Nanobody designs against ClpS

The target is the ATP-dependent Clp protease adapter protein ClpS from a Myxococcales bacterium: MSTDDEHKRETDGDVLVRQKTQRPRKWRILMHNDDFTTMDFVINVLERFFRKSRAEATQLMLEVHQKGIAEVAQLTRDLAETKIAEVEAYCKLHRQPLQLSAEPL

The starting nanobody, numbered sequentially along its chain rather than by an antibody scheme: EVQLVESGGGLVQPGGSLRLSCAASGSISSFYVMAWYRQAPGKGRELVAGIRRDGSTIYADSVKGRFTISRDNAKNTLYLQMNSLRPEDTAVYYCAFRLSEAPFGGPFDYWGQGTLVTVSS

In silico complex, binder last:
């Protein structure tokens, strides 16, 4: 006679709440040294795509040179992938062999 | 002071091959980097291939698999073997040598005067 089965409670909501509060994993973008990309182009990439001042970009370029590789940004995965694709297209347009990569933190 | 003289350019049909030479007036064994650059009419100069003192090489994407950089330290000569040539390879080709390490692609110390390569049917 009763049709109240529609009011039964769902008791398994704990997992959904925890999943919704997880923070996206950050990825570091790495710039690789080479002996052929011009210094001015490296500085320009750091200024244009990674929002460094000229002074910051110059120091980071020197760090990449000295260490062979250095972190230039930390972004979520989707943003890092998009940023790398943009920079790679810019490098191809300007015929520079500069290489970037990304890895999870 | 080192003088660099390129040779081996010329007219060639698409699909053909050329070997460029860059003869140096002195020893090349101590240079940190030696490279070939090219400049097409109305365009900027671009890297084609480079070889470091340790023998490691780099190539522009547009020439990978078709061009090979090499050197002969006994003859003080840098080479560029160019195979499967295309009309877009038409340019003046320059060799360039850098004595010492610099941040990234710092200035080269010596440049040749260039050799013209024309790829046309």

Every structure and binding effect described here is a computational prediction, not a measurement.

1. In the starting nanobody, the first template, Pro103 of CDR3 rests against the target's helical residues Met39, Leu62 and His65. True or false: Pro103 to Val weakens predicted binding. False, it strengthens it. Valine keeps those contacts and also reaches Met61, probably because its branched, nonpolar side chain fits this methionine-rich surface better. This design becomes the template.

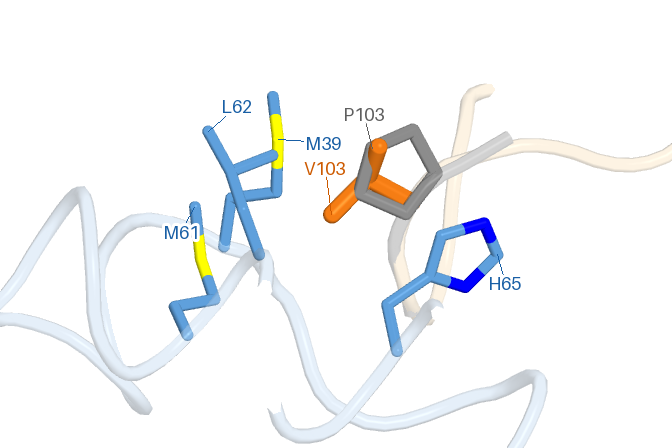
Pro103 to Val beside the target's Met39, Met61, Leu62 and His65, with the old side chain gray, the new one orange and target residues blue. These views use one predicted model apiece and draw its polar contacts as dashes; some don't hold up in repeat predictions, and the text doesn't count them.

2. Ile58 in CDR2 lies against Phe36 in a target loop. After Ile58 to Val, does the nanobody bind more or less avidly? Apparently neither; modelled binding looks unchanged. Valine still meets Phe36, so isoleucine's extra carbon seems dispensable. The template keeps Ile58.

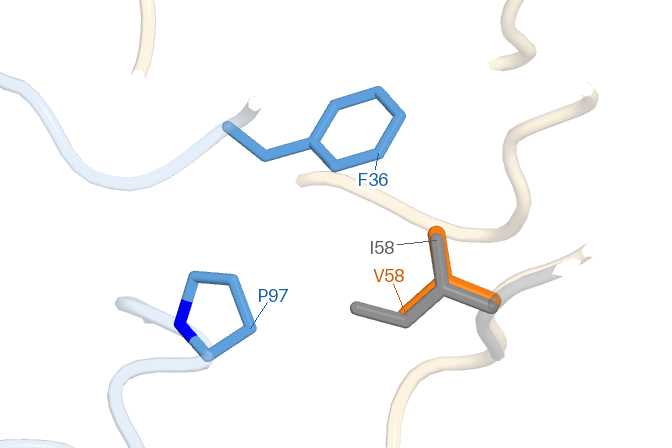
Ile58 to Val with the target's Phe36 and Pro97.

3. In CDR3, Glu101 touches the target's His65, while Phe104 sits in a pocket formed by His32, Asn33, Asp34, Thr37, Val42, Met61, Val64, His65 and Leu98. Is Glu101 to Ser with Phe104 to Trp harmful or helpful to the complex? Helpful, the prediction says. Serine makes no lasting contact, and Val103 loses Met61 and Leu62. Tryptophan, however, keeps the pocket contacts, adds Met31 and Met39, and hydrogen-bonds to the Met61 backbone. Its larger ring and NH donor plausibly explain the gain, though neither mutation is tested alone. Both enter the template.

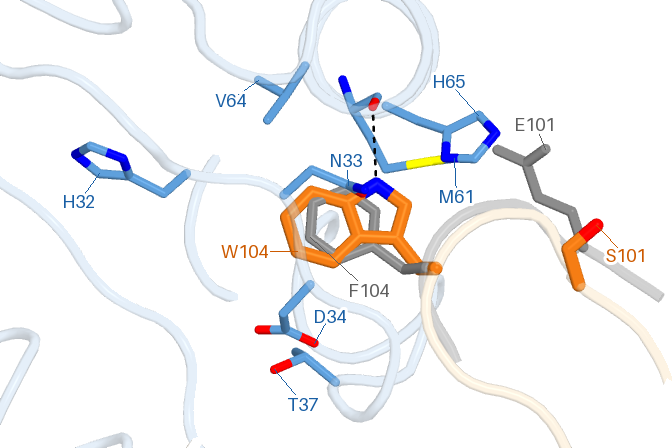
Phe104 to Trp and Glu101 to Ser, with target residues including Asp34, Thr37, Met61 and His65.

4. Arg52 in CDR2 forms a salt bridge with the target's Asp35, and the binder's Val103 touches Met39 and His65. True or false: Arg52 to Lys with Val103 to Ala weakens predicted binding. True, and by a lot. Lysine retains the salt bridge and lies against Asp35, while alanine keeps only His65. Lost nonpolar contact with Met39 may matter, as may losing arginine's broad hydrogen-bonding group. The template stands.

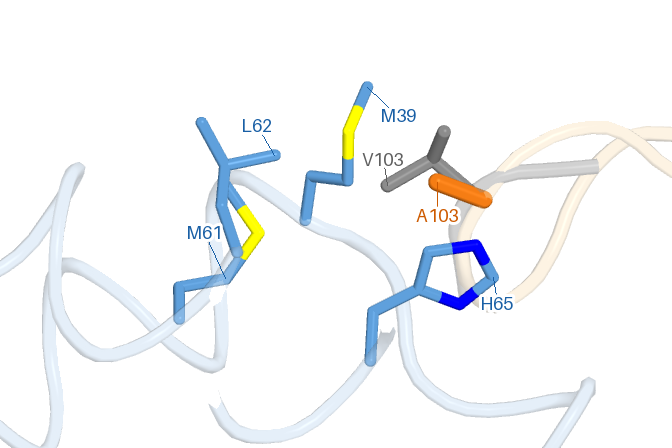
Val103 to Ala with the target's Met39, Met61, Leu62 and His65.

5. The binder's Arg52 pairs with the target's Asp35, and Trp104 fills the pocket. After Arg52 to His and Trp104 to Glu, is binding more or less avid? Far less avid, the model suggests, and no reliable pose emerges. Histidine is short and mostly uncharged, and glutamate would bring a charge into a largely nonpolar pocket. Either could be responsible, and neither is kept.

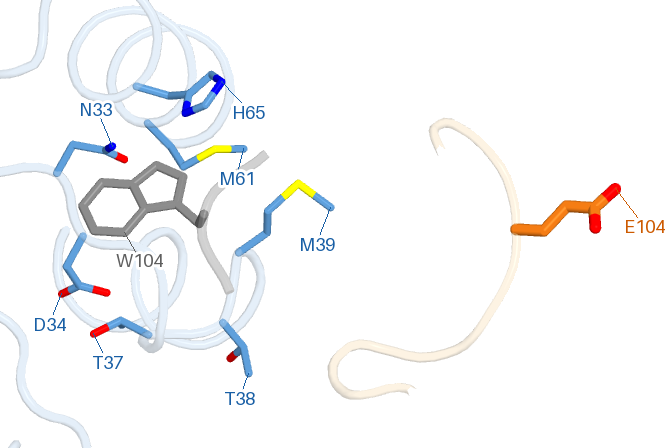
Trp104 to Glu, overlaid on the template's pose, with target residues including Asp34, Met39, Met61 and His65.

6. Tyr32 in CDR1 leans on the target's Asp35 and hydrogen-bonds to it; Ala102 in CDR3 only grazes His65. Is Tyr32 to Arg with Ala102 to Phe harmful or helpful? Neither; the pair is computed to be roughly neutral. Arginine finds no stable partner despite its favorable charge, and phenylalanine hardly reaches His65. The tyrosine's contacts may be expendable, unless the mutations offset each other. The template is unchanged.

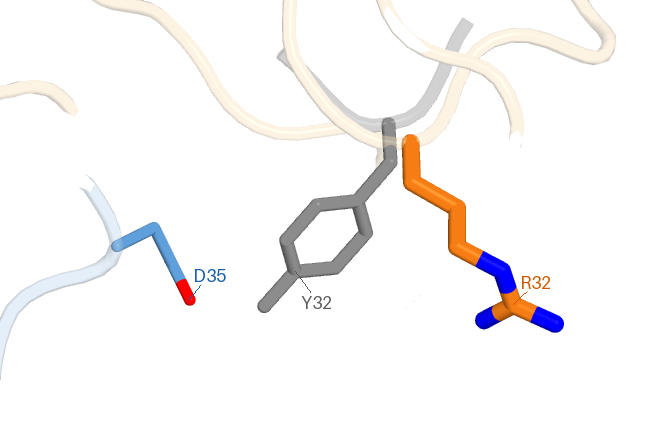
Tyr32 to Arg with the target's Asp35.

7. Arg52 holds the target's Asp35, and Gly105 in CDR3 makes a backbone-to-backbone hydrogen bond with the target's Thr37. True or false: Arg52 to Lys with Gly105 to Leu weakens predicted binding. True, severely, and the model cannot place the nanobody with confidence. Lys52 still allowed a pose in design 4, so suspicion falls on leucine, which may crowd the close approach of the backbones. Both mutations are dropped.

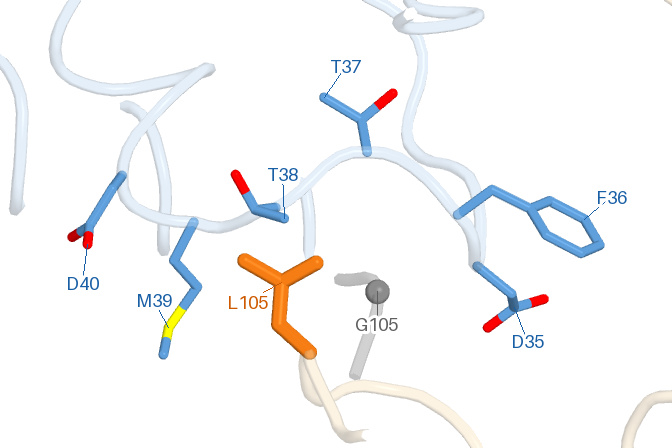
Gly105 to Leu, overlaid on the template's pose, with the target's Asp35 through Asp40.

8. Phe108 in CDR3 packs against the target's Phe36. After Phe108 to Asp, does the nanobody bind more or less avidly? Much less avidly, by prediction, with no dependable pose. A small, charged side chain probably cannot cover the Phe36 ring, and it may also be repelled by the target's nearby Asp35. Phe108 stays.

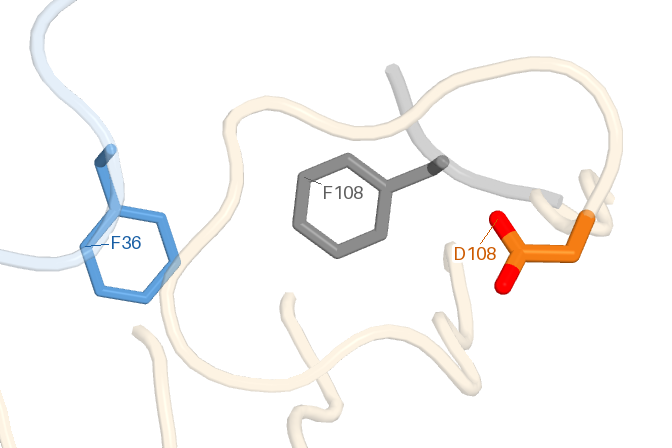
Phe108 to Asp, overlaid on the template's pose, with the target's Phe36.

9. Val33 in CDR1 touches the target's Asp35 and Phe36, and Val103 touches Met39 and His65. Is Val33 to Arg with Val103 to Pro harmful or helpful? Very harmful in the model. Arg33 keeps valine's contacts and adds a salt bridge to Asp35 and a hydrogen bond to its backbone, while the binder's Arg52 settles against Asp35 and Ile58 against Asp34. But the binder's Tyr32 loses Asp35, Arg98 loses its bond to that residue's backbone, and Pro103 misses Met39. The new arginine seems to displace existing partners, and proline already trailed valine in design 1, so both may contribute. Neither is carried forward.

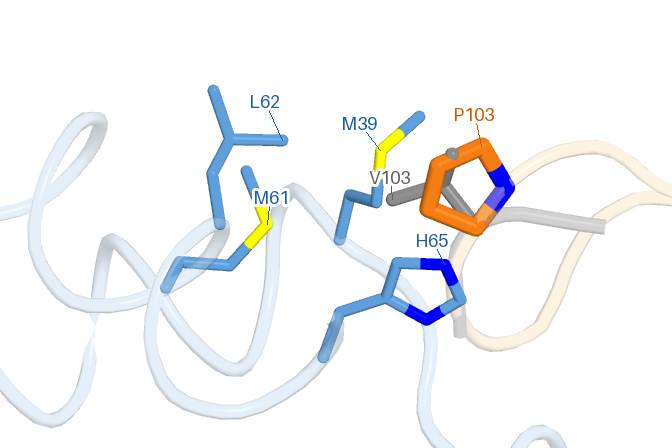
Val103 to Pro with the target's Met39, Met61, Leu62 and His65.

10. The template's Arg52 is salt-bridged to the target's Asp35. True or false: Arg52 to His alone weakens predicted binding. True, greatly, and no trustworthy pose remains. Histidine probably lacks the reach and steady positive charge that the bridge needs. This mutation could account for design 5 by itself, leaving the effect of Glu104 unknown. Arg52 stays.

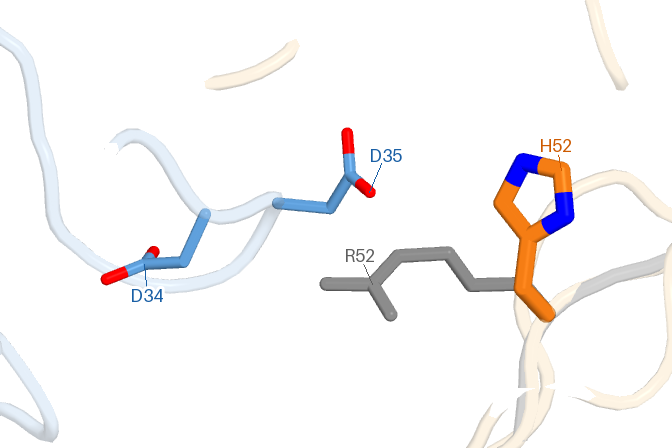
Arg52 to His, overlaid on the template's pose, with the target's Asp34 and Asp35.

11. Ile58 rests on the target's Phe36, and Gly106 in CDR3 just brushes Asp35. After Ile58 to Val and Gly106 to Ala, is binding more or less avid? More avid, the prediction indicates. The contacts do not show why: valine still meets Phe36, alanine scarcely touches Asp35, and the binder's Val33 loses Asp35. Val58 was neutral on an earlier template, which hints that alanine helps, perhaps by stiffening CDR3, but Ala106 is never tested alone. Both join the template.

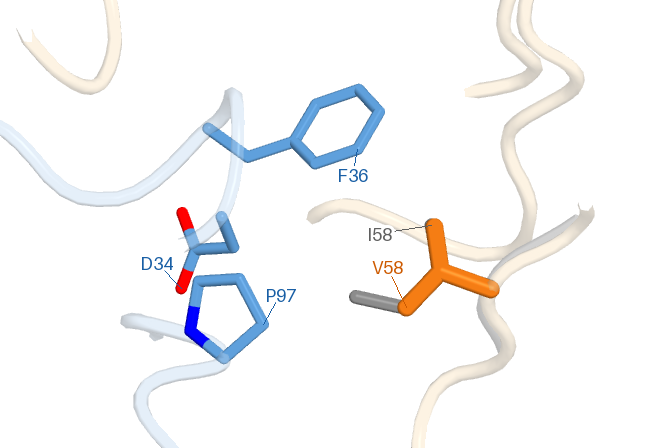
Ile58 to Val with the target's Asp34, Phe36 and Pro97.

12. The binder's Ala102 makes only glancing contact with the target's His65. Is Ala102 to Leu harmful or helpful to the complex? Strongly harmful, as computed. Leucine's contact is just as faint, so the interface offers no explanation. Nor does size alone, since the larger phenylalanine was tolerated alongside Arg32 in design 6. The template keeps alanine.

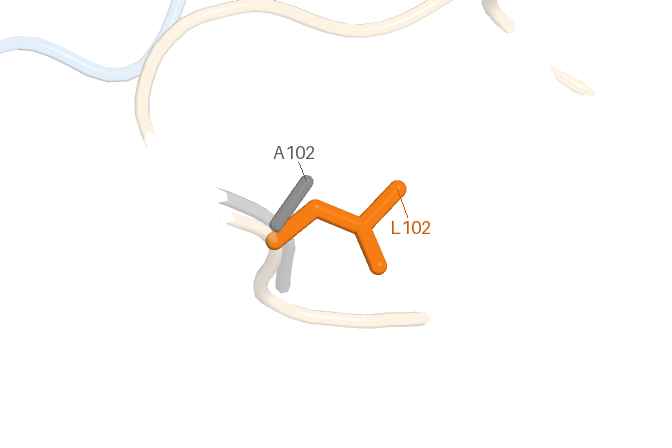
Ala102 to Leu, with no target residue near enough to be drawn.

13. Ala102 skims the target's His65, while Trp104 fills the pocket and bonds to the Met61 backbone. True or false: Ala102 to Gly with Trp104 to Phe weakens predicted binding. True, markedly. Phenylalanine loses that bond and the contacts with Met31, His32, Met39, His65 and Leu98, although the binder's Val103 regains Met61 and Leu62, and Val33 regains Asp35. An underfilled pocket would agree with design 3, but glycine, still barely at His65, may also loosen the loop. The template stands.

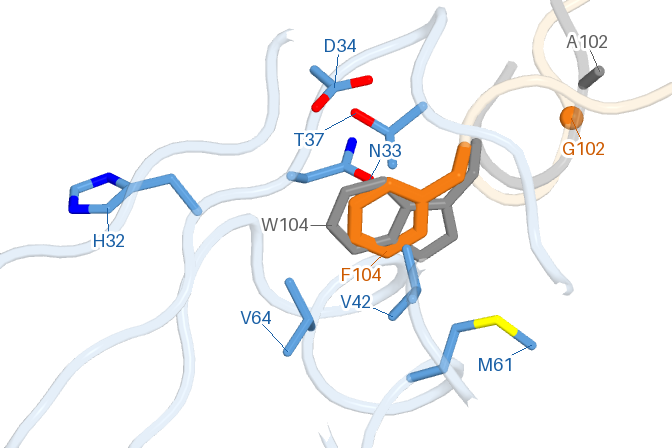
Trp104 to Phe and Ala102 to Gly, with target residues including His32, Thr37, Val42 and Met61.

14. The binder's Ala35 in CDR1 grazes the target's Phe36, and Gly105 bonds to the Thr37 backbone. After Ala35 to Tyr and Gly105 to Asn, is binding more or less avid? Far less avid in the prediction, which yields no credible pose. Both mutations add bulk where there may be little room, and their effects cannot be separated. Neither is kept.

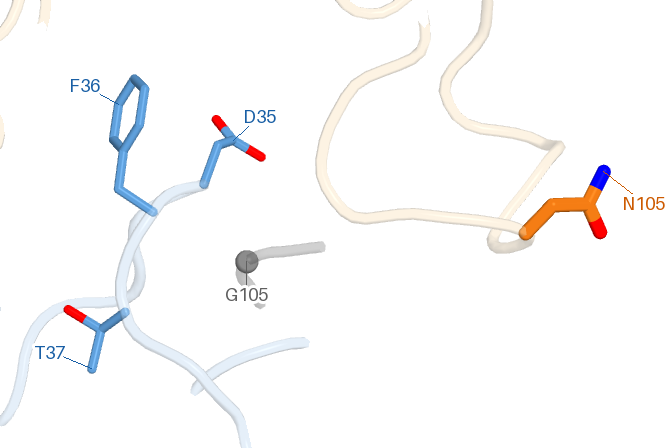
Gly105 to Asn, overlaid on the template's pose, with the target's Asp35, Phe36 and Thr37.

15. Gly50 in CDR2 lies at the edge of the target's Phe36, and Val103 touches Met39 and His65. Is Gly50 to Asp with Val103 to Met harmful or helpful? Very harmful, the model predicts, and the pose becomes uncertain. Aspartate may bury a charge beside the Phe36 ring, or methionine may be too long for valine's place. The template takes neither.

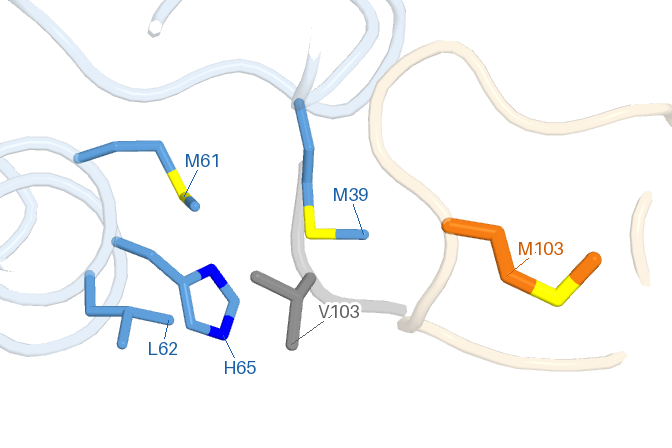
Val103 to Met, overlaid on the template's pose, with the target's Met39, Met61, Leu62 and His65.

16. Gly50 lightly touches the target's Phe36, and Gly105 pairs with the Thr37 backbone. True or false: Gly50 to Met with Gly105 to Lys weakens predicted binding. True, sharply, with no convincing pose. Every replacement of either glycine has fared this way, suggesting tight spaces, though each came with another mutation. The template stays as it is.

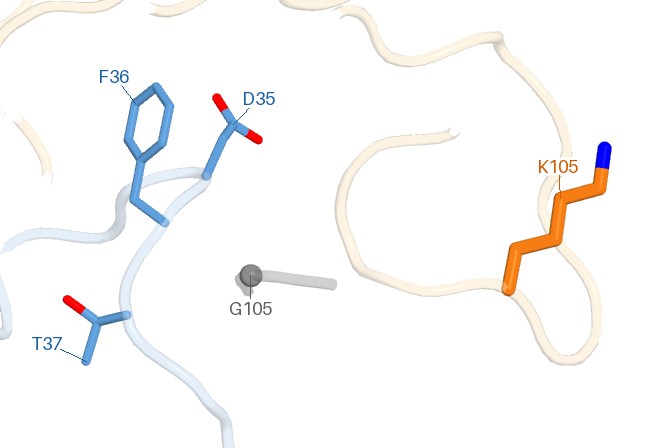
Gly105 to Lys, overlaid on the template's pose, with the target's Asp35, Phe36 and Thr37.

The best overall is design 11, which carries Ile58 to Val, Glu101 to Ser, Pro103 to Val, Phe104 to Trp and Gly106 to Ala. It has a confidently modelled interface and is predicted to bind far better than the starting nanobody: EVQLVESGGGLVQPGGSLRLSCAASGSISSFYVMAWYRQAPGKGRELVAGIRRDGSTVYADSVKGRFTISRDNAKNTLYLQMNSLRPEDTAVYYCAFRLSSAVWGAPFDYWGQGTLVTVSS

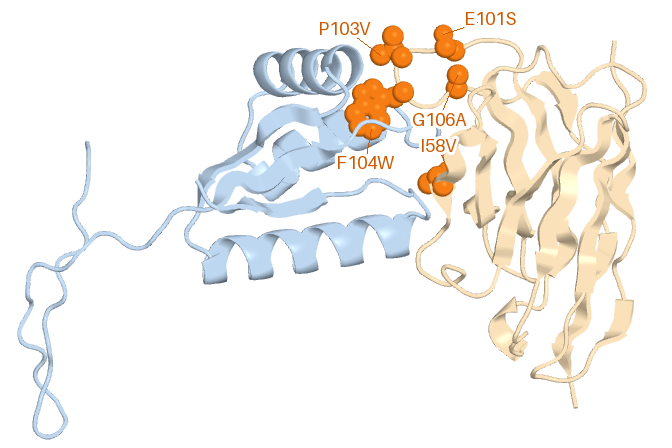
The whole final complex, with the target pale blue, the binder pale orange and side chains that differ from the start as orange spheres.

What does ClpS want from a binder? The predictions favor a large aromatic side chain in its pocket, with Trp104 reaching from Met31 to Leu98 and donating a hydrogen bond to the Met61 backbone. Next to it they favor a compact nonpolar residue, Val103, against the target's Met39 and His65.

Along the target's loop, Asp35 suits a long, positive partner in Arg52, supported by the binder's Tyr32 and Arg98. Phe36 suits nonpolar cover from the binder's Phe108, Val33, Leu47 and either valine or isoleucine at 58. Thr37 pairs with the binder's backbone at Gly105.

The predictions argue against histidine at binder position 52, aspartate at 108 and, for unclear reasons, leucine at 102. Less certainly, because the mutations came in pairs, they also disfavor shrinking Trp104, adding an arginine at 33, and enlarging the binder's Ala35, Gly50 or Gly105.